# Questions at an interface: a small binder meets a gliding motility-associated domain

The target is the gliding motility-associated C-terminal domain-containing protein from Owenweeksia hongkongensis, or possibly one domain of it. The binder is a 64-residue minibinder whose short opening loop leads into a bundle of helices.

Target sequence: MTRILSFLFLVTALVSCIEAKDSTVAPYGIFIPNAFSPNGDGVNDILKPVFPPSTPPLQSYNFEIYDGDLIQVFNTTDTSKAWDGKSSNGKTLPEATYYFNLNGEYVTGEKYEVSGGIALMRP

Starting binder sequence: GPPFYYSFEDLEYIFEAQLGDNFNENVRRIVVEELNKYMRGRPLTQEEASKVVFKIMRKIREAQ

Folding the sequences together gives this model.
């Protein structure tokens, strides 16, 4: 029993390290804001991932937003599009924690996938 | 994998990308001044960058 529990812990720890699944930390220098306040004042009104110039060019790009029930509320494959805190049909979404998934492939063939939380604030 | 570190230029680019047309000369000046204070010549981790970006965005809002 104790040896089985120790083995499961080691396997779990290795998987966690290999996947690098720190919730808000993006590998490869991708920056995803963890909060914004879409109130129309020109600051923090939109949310989108930022790929610094030091990262390779993208082959593909998928950015998805989910609510607390994990229902998709926004998605885009266009790097110029940003989330303004509305659903895909234009409905204003409430203050809450939302969840993103960002995935795709660099032109090098390397894949990227990042997930995390986003605080939508309506002060 | 190894942690990524954000240079001053990386962070300035992040602000330009996030603010778009609202990244005017006055806003850029605020960003440069505040980044110099927080970074003091060293790059930031992803966690530090997230906190600094949020704090500076609030300062930009207050200046408007």
């Amino acid at each position: 029993m104790t040896r089985i529990l120790s083995f499961l812990f080691l396997v779990t720890a290795l998987v966690s390290c290999i996947e690098a699944k720190d919730s808000t930390v993006a590998p490869y220098g991708i920056f995803i804001p963890n909060a914004f306040s879409p109130n129309g004042d020109g600051v923090n009104d939109i949310l989108k991932p930022v790929f610094p110039p030091s990262t390779p060019p993208l082959q593909s790009y998928n950015f998805e937003i989910y609510d607390g029930d994990l229902i998709q509320v926004f998605n885009t494959t266009d790097t110029s599009k940003a989330w303004d805190g509305k659903s895909s049909n234009g409905k204003t979404l409430p203050e809450a924690t939302y969840y993103f998934n960002l995935n795709g492939e660099y032109v090098t063939g390397e894949k990227y996938e990042v997930s995390g939380g986003i605080a939508l604030m309506r002060p | 994998g190894p942690p990524f570190y954000y240079s001053f230029e990386d962070l300035e680019y992040i602000f330009e990308a996030q603010l778009g047309d609202n990244f005017n000369e006055n806003v850029r000046r605020i960003v440069v001044e505040e980044l110099n204070k927080y970074m003091r010549g060293r790059p930031l981790t992803q966690e530090e960058a997230s906190k600094v970006v949020f704090k500076i965005m609030r300062k930009i809002r207050e200046a408007q």

How does the starting design sit on the target? The model gives no placement it can be trusted on, so its contacts cannot be read. Every structure here, and every verdict on binding, is computed from a model's view of the interface; nothing is measured. Each trial is compared with the incumbent, the best design so far, and the starting design is the first to hold that place.

## Trial 1: Ser50 to Gln

Ser50 of the binder lies on helix 3, and with no trustworthy pose its partners are unknown. How does swapping Ser50 to Gln change affinity for the target?

It probably raises it, by a large margin, and the variant becomes the incumbent. Gln50 now rests against the target's Phe31, Pro33 and Asn34, and its side chain hydrogen-bonds to the backbone of Ile32 and Asn34. A likely reason is that the longer, still polar side chain reaches backbone groups that serine is too short to meet.

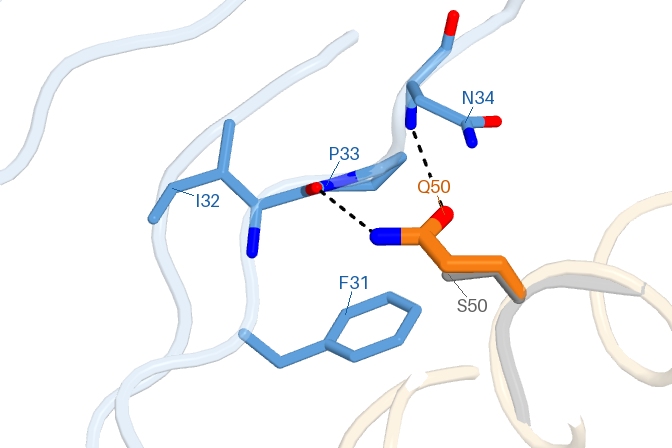
Close-up of Ser50 to Gln, with the old binder laid onto the new pose: old side chain gray, new one orange, and the target's Phe31, Ile32, Pro33 and Asn34 blue. Only one of the repeated predictions is pictured each time, with dashes for its possible hydrogen bonds; the discussion ignores those that don't recur across predictions.

## Trial 2: Phe4 to His and Gln50 to Ser

The binder's Phe4, in the opening loop, lies against the target's Tyr28, Gly29 and Pro52. Gln50 makes the contacts just described. What tag fits the variant carrying both swaps: better, worse or tie?

Worse, by a large predicted margin, so the incumbent stays. His4 keeps only Gly29, and Ser50 keeps only Asn34, with no hydrogen bond. The binder's Gln18 also loses its contacts with Pro33 and Lys48. Losing the reach of Gln50 probably accounts for part of the drop, since this swap reverses trial 1, but the share due to His4 cannot be separated.

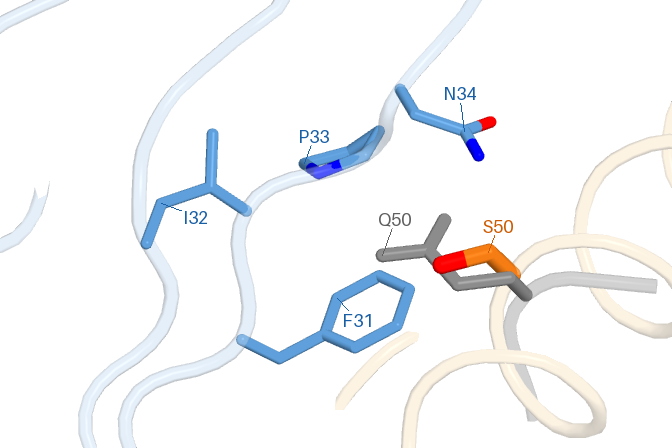
Close-up of Gln50 to Ser, with the target's Phe31, Ile32, Pro33 and Asn34.

## Trial 3: Arg61 to Gln

Arg61, on the binder's helix 3, is richly engaged. It hydrogen-bonds to Ser37 and Asn39 and to the backbone of Ser37 and Val43, forms a salt bridge with Asp41, and lies against Val43. Does swapping it to Gln improve complementarity at the interface with the target?

No, binding is predicted to be about unchanged, and the incumbent stays. Gln61 still hydrogen-bonds to Asp41 and to the backbone of Val43, and still touches Val43. These remaining polar contacts may be enough, though the contacts alone do not explain why losing the charge costs so little.

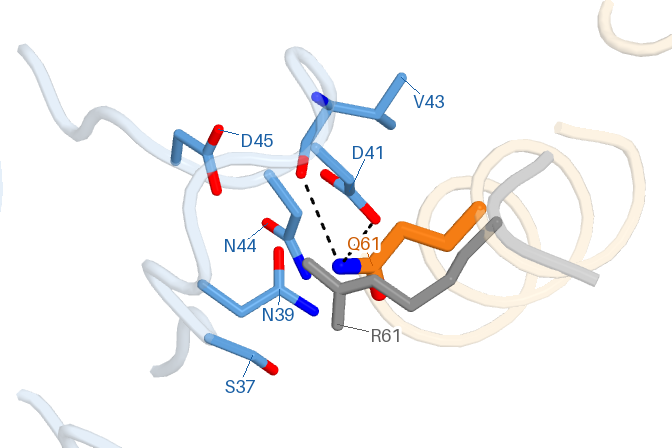
Close-up of Arg61 to Gln, with the target's Ser37, Asn39, Asp41, Val43, Asn44 and Asp45.

## Trial 4: Gln18 to Met and Val53 to Glu

Gln18, on the binder's helix 1, touches the target's Pro33 and hydrogen-bonds to the backbone of Lys48. Val53, on helix 3, leans on Phe31. Would you expect the two swaps together to loosen this binder's hold on the target?

No, the hold is predicted to tighten, and the pair is carried forward in a new incumbent. Met18 lies against Pro33 and Val50, while Glu53 touches Phe31 and Pro33. The backbone of the binder's Ala17 also gains a hydrogen bond to Lys48. Methionine's greasy side chain plausibly suits Pro33 and Val50, but the swaps come together, so neither can claim the gain.

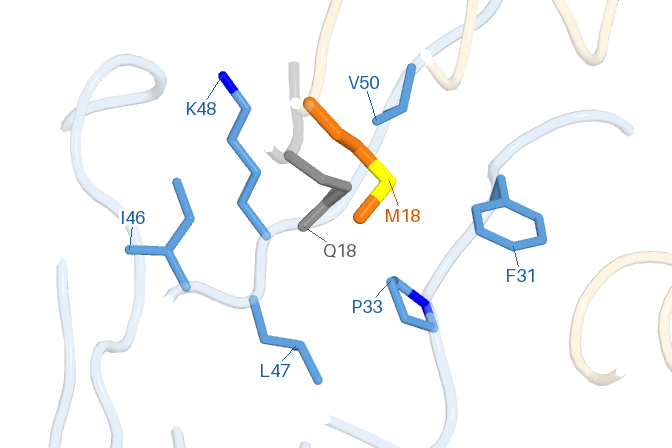
Close-up of Gln18 to Met, with the target's Phe31, Pro33, Ile46, Leu47, Lys48 and Val50.

## Trial 5: Phe54 to Leu

Phe54, on the binder's helix 3, nestles against the target's Ala35, Phe36 and Met121. What happens to binding of the target when the binder carries Leu there instead?

Binding probably stays about level, and the incumbent stays. Leu54 keeps only Ala35, and the neighboring Glu53 loses Pro33. The site seems content with a smaller hydrophobic side chain, although the contacts do not show what makes up for the lost ones.

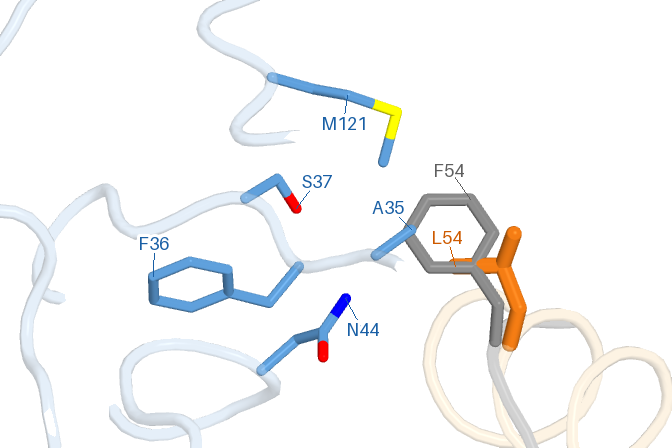
Close-up of Phe54 to Leu, with the target's Ala35, Phe36, Ser37, Asn44 and Met121.

## Trial 6: Phe4 to Tyr

In the incumbent, the binder's loop residue Phe4 lies against the target's Tyr28 and Gly29. How does swapping it to Tyr change affinity for the target?

It probably raises it, plainly, and Tyr4 joins the incumbent. The new side chain keeps both partners and adds Pro27, while the binder's Met18 gains contact with Lys48. Tyrosine keeps the aromatic ring and is slightly larger, which may account for the extra contact. No hydrogen bond from Tyr4 is seen.

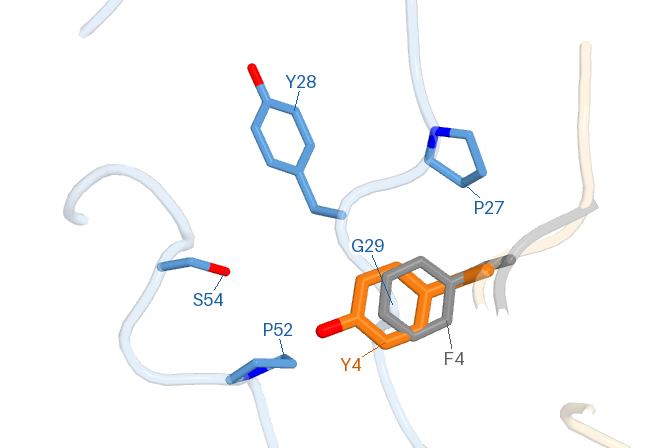
Close-up of Phe4 to Tyr, with the target's Pro27, Tyr28, Gly29, Pro52 and Ser54.

## Trial 7: Ala49 to Lys

Ala49, on the binder's helix 3, sits against the target's Phe31. With Lys in its place, which tag fits: better, worse or tie?

Worse, by a large predicted margin, and the incumbent stays. The model no longer offers a pose to rely on, so the new contacts of Lys49 are unknown. A long, charged side chain is probably a poor replacement for a small, nonpolar one beside Phe31.

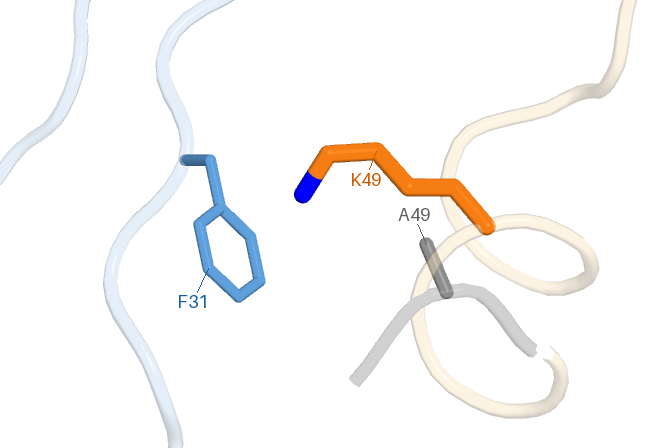
Close-up of Ala49 to Lys, with the target's Phe31.

## Trial 8: Asp10 to Lys and Glu53 to Lys

Asp10, on the binder's helix 1, only grazes the target's Pro52. Glu53, on helix 3, touches Phe31 and Pro33. Does turning both acids into lysines improve complementarity at the interface with the target?

No, binding is predicted to worsen greatly, and the incumbent stays. The binder settles in a different pose: Lys10 forms a salt bridge with the target's Glu64 and touches Asn101, while Lys53 hydrogen-bonds to the backbone of Gly68 and lies against Leu70. Reversing two charges may disfavor the original placement, but the trial cannot say which swap matters more.

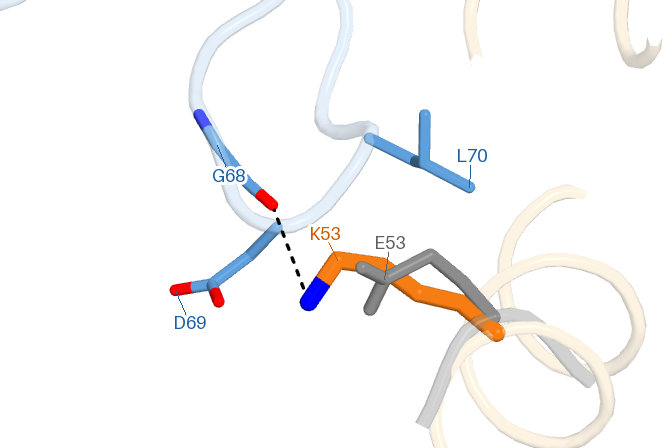
Close-up of Glu53 to Lys, with the old binder laid onto the new pose and the target's Gly68, Asp69 and Leu70.

## Trial 9: Gln50 to Glu

The incumbent's Gln50 touches the target's Phe31 and Asn34, and hydrogen-bonds to Asn34 and to the backbone of Ile32. Would you expect a swap to Glu to loosen this binder's hold on the target?

Yes, the hold is predicted to loosen by a large margin, so the incumbent stays. Glu50 keeps only Phe31 and loses both hydrogen bonds. The two side chains are close in size, so the likely culprit is the exchange of a neutral amide for a negative charge.

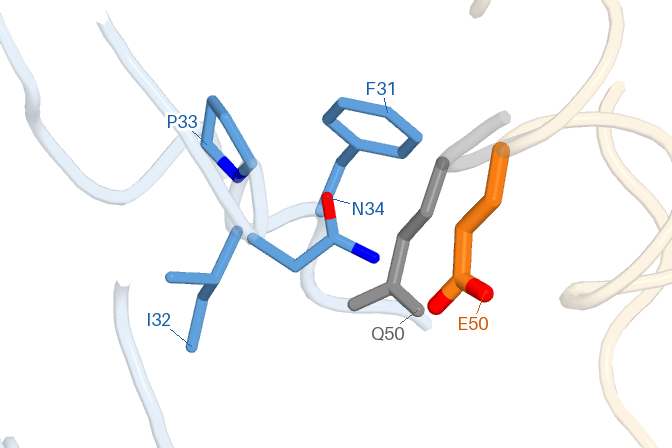
Close-up of Gln50 to Glu, with the target's Phe31, Ile32, Pro33 and Asn34.

## Trial 10: Asp10 to Asn

The binder's Asp10 makes only glancing contact with the target's Pro52. What happens to binding of the target when the binder carries Asn there?

Binding probably deteriorates, plainly though not drastically, and the incumbent stays. Asn10 has no lasting contact with the target, and Met18 loses Lys48. The swap removes a negative charge at nearly constant size, so charge may matter here, but the contacts do not really explain the result.

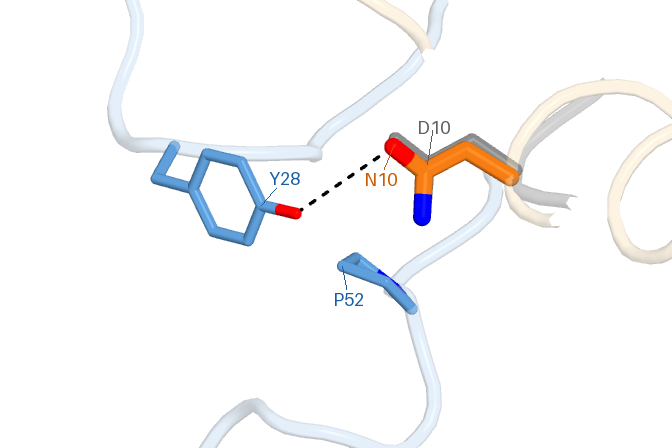
Close-up of Asp10 to Asn, with the target's Tyr28 and Pro52.

## Trial 11: Phe54 to Tyr

Phe54 of the binder still sits against the target's Ala35, Phe36 and Met121. How does swapping it to Tyr change affinity for the target?

It probably leaves it about unchanged, and the incumbent stays. Tyr54 keeps Ala35 and Phe36 but loses Met121. Keeping an aromatic ring probably preserves most of what this position offers, and the added hydroxyl makes no hydrogen bond to the target.

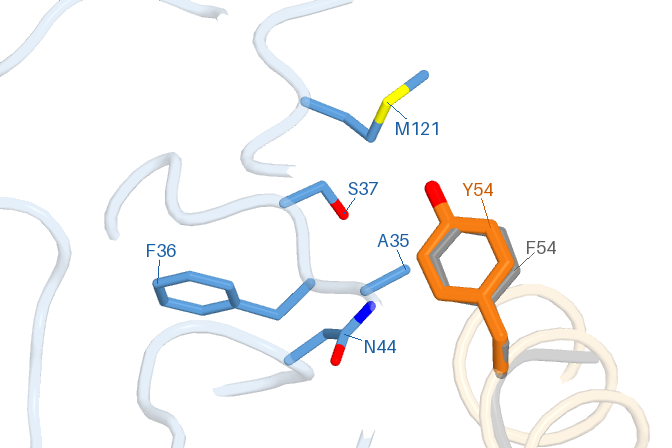
Close-up of Phe54 to Tyr, with the target's Ala35, Phe36, Ser37, Asn44 and Met121.

## Trial 12: Ala49 to Trp

Ala49 of the binder again starts out against the target's Phe31. Which tag fits the variant with Trp there: better, worse or tie?

Worse, again by a large predicted margin, and the incumbent stays. As with lysine, no dependable pose remains from which to read contacts. Tryptophan is uncharged, so charge cannot be the whole story at this position; bulk is the likelier common problem.

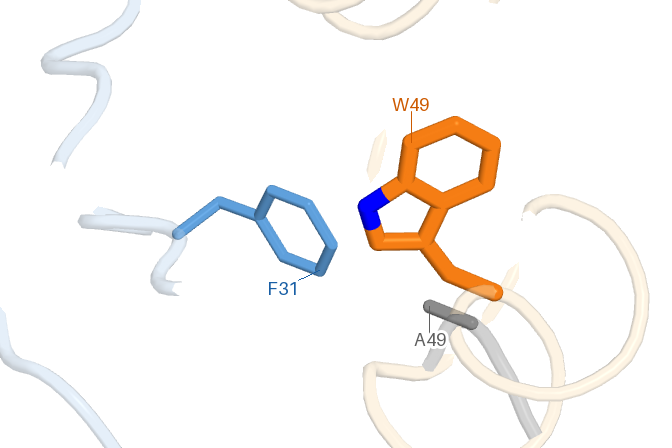
Close-up of Ala49 to Trp, with the target's Phe31.

## Trial 13: Glu16 to Arg

Glu16, on the binder's helix 1, has no lasting contact with the target. Does swapping it to Arg improve complementarity at the interface?

No, binding is predicted to be about unchanged, and the incumbent stays. Arg16 finds no lasting partner on the target either. Even a full reversal of charge probably matters little where the side chain does not meet the target.

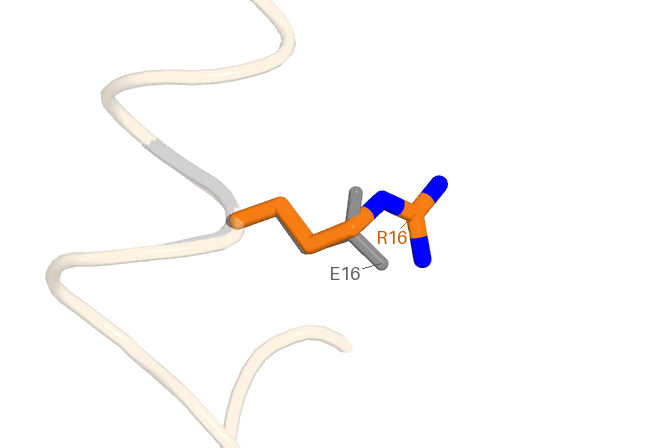
Close-up of Glu16 to Arg, with no target residue close enough to be drawn.

## Trial 14: Glu47 to Arg and Phe54 to Met

Glu47, on the binder's helix 3, has no lasting contact with the target, while Phe54 touches Ala35, Phe36 and Met121. Would you expect the two swaps to loosen this binder's hold on the target?

No, the hold is predicted to stay about the same, and so does the incumbent. Arg47 still meets nothing on the target, and Met54 keeps only Ala35. Methionine is another hydrophobic side chain, which probably helps it pass here, though the paired swaps could also mask opposing effects.

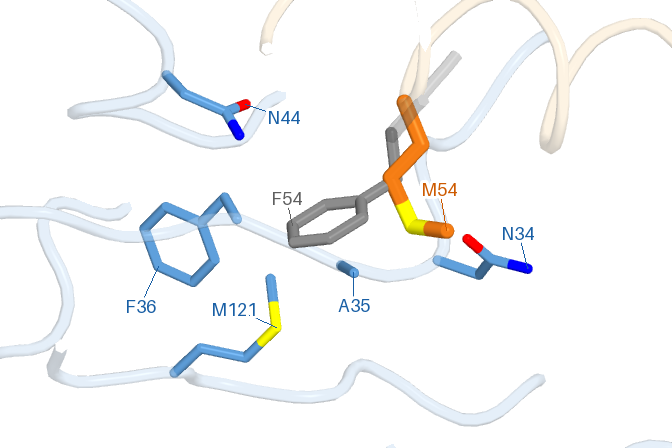
Close-up of Phe54 to Met, with the target's Asn34, Ala35, Phe36, Asn44 and Met121.

## Trial 15: Phe54 to Leu

This swap returns from trial 5, now in an incumbent that carries Tyr4. Phe54 touches the same three target residues, Ala35, Phe36 and Met121. What happens to binding of the target when the binder carries Leu54?

Binding probably stays about level once more, and the incumbent stays. Leu54 again keeps only Ala35, and Glu53 again loses Pro33, while the binder's Gln64 gains Val43. The repeat supports the inference that a smaller hydrophobic residue is tolerated here.

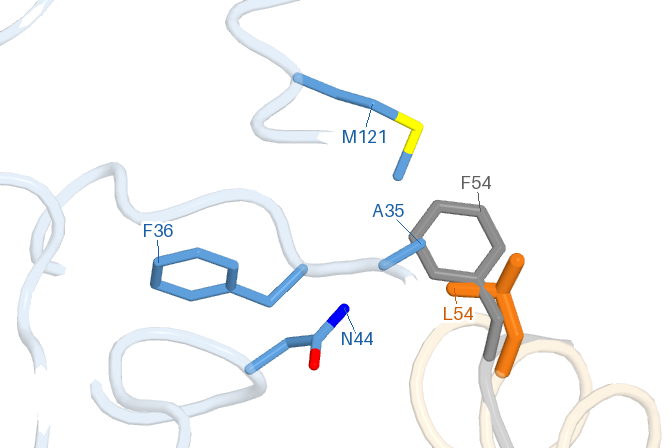
Close-up of Phe54 to Leu, with the target's Ala35, Phe36, Asn44 and Met121.

## Trial 16: Ala49 to Tyr

The binder's Ala49 rests against the target's Phe31. How does swapping it to Tyr change affinity for the target?

It probably lowers it, by a large margin, and the incumbent stays. Tyr49 still touches Phe31, but elsewhere Ala17's backbone loses its hydrogen bond to Lys48, and Met18 loses contact with the same residue. The extra bulk probably disturbs the fit around it, and having two aromatic rings in contact does not compensate.

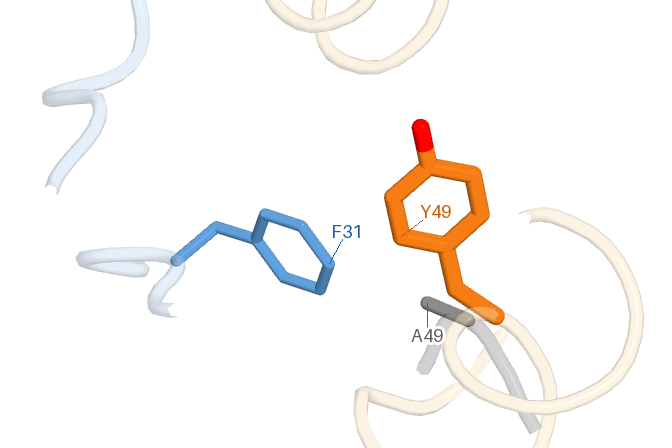
Close-up of Ala49 to Tyr, with the target's Phe31.

## Trial 17: Gln50 to Thr

Gln50 of the binder touches the target's Phe31 and Asn34, with hydrogen bonds to Asn34 and to the backbone of Ile32. With Thr there, which tag fits: better, worse or tie?

Worse, by a plain predicted margin, and the incumbent stays. Thr50 has only slight contact with Phe31 and Asn34, and both hydrogen bonds vanish. Threonine is polar but short, so reach is again the probable shortfall.

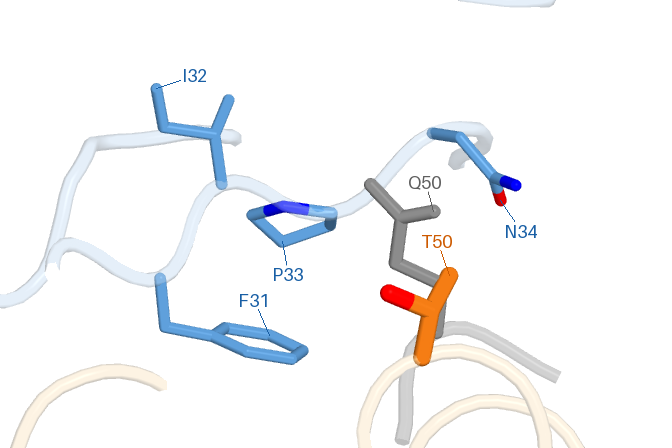
Close-up of Gln50 to Thr, with the target's Phe31, Ile32, Pro33 and Asn34.

## Trial 18: Gln46 to Leu and Ala49 to Met

Gln46, on the binder's helix 3, has no lasting contact with the target, while Ala49 touches Phe31. Does making both residues larger or greasier improve complementarity at the interface?

No, binding is predicted to worsen greatly, and the incumbent stays. Leu46 and Met49 both lie against Phe31, and Met18 shifts onto it too, giving up Lys48 and Val50. Gln50 loses its hydrogen bond to Asn34. Crowding around Phe31 is a plausible cause, but the two swaps cannot be told apart.

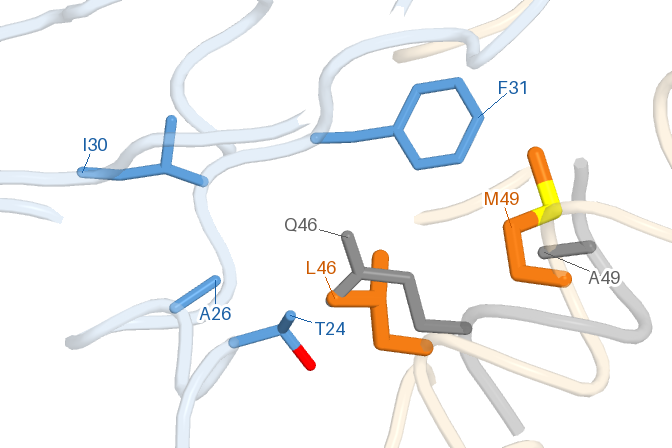
Close-up of Ala49 to Met and Gln46 to Leu, with the target's Thr24, Ala26, Ile30 and Phe31.

## Which design stands at the end?

The overall best is the variant from trial 6, which carries Tyr4, Met18, Gln50 and Glu53. It is predicted to bind far better than the starting design, in a pose the model holds with confidence.

Final binder sequence: GPPYYYSFEDLEYIFEAMLGDNFNENVRRIVVEELNKYMRGRPLTQEEAQKVEFKIMRKIREAQ

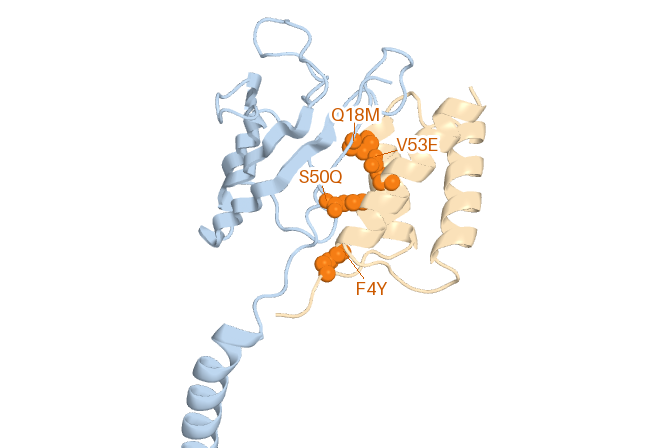
The whole final complex, with the target pale blue, the binder pale orange, and the side chains that differ from the start as orange spheres.

## What does this target want from a binder?

The predicted site is a stretch of target loops running from Pro27 to Pro53, with Met121 alongside. The predictions favor a binder whose helix 3 sits closely on Phe31 and its neighbors.

Position 50 calls for a side chain that is long, polar and neutral. Gln fits, while Glu and Thr alone are predicted to be worse, as is Ser when paired with His4. Position 49 wants to stay small: Lys, Trp and Tyr each bring a large predicted loss, as does Met alongside Leu46. Touching Phe31 more is not the same as binding better.

In the opening loop, position 4 favors an aromatic residue, with Tyr ahead of Phe; His appears only in a losing pair. Met18 and Glu53 are favored together, without proof of which one helps. Position 10 is best left as Asp, though its contacts do not say why.

Position 54 is forgiving: Phe, Tyr and Leu come out about even, as does Met alongside Arg47. Arg61 makes many polar contacts, yet Gln serves about as well in the predictions. Glu16, which never meets the target, offers little to gain.

What should be avoided, then? Bulk at position 49, a charge or a short side chain at position 50, and lysines at positions 10 and 53 together.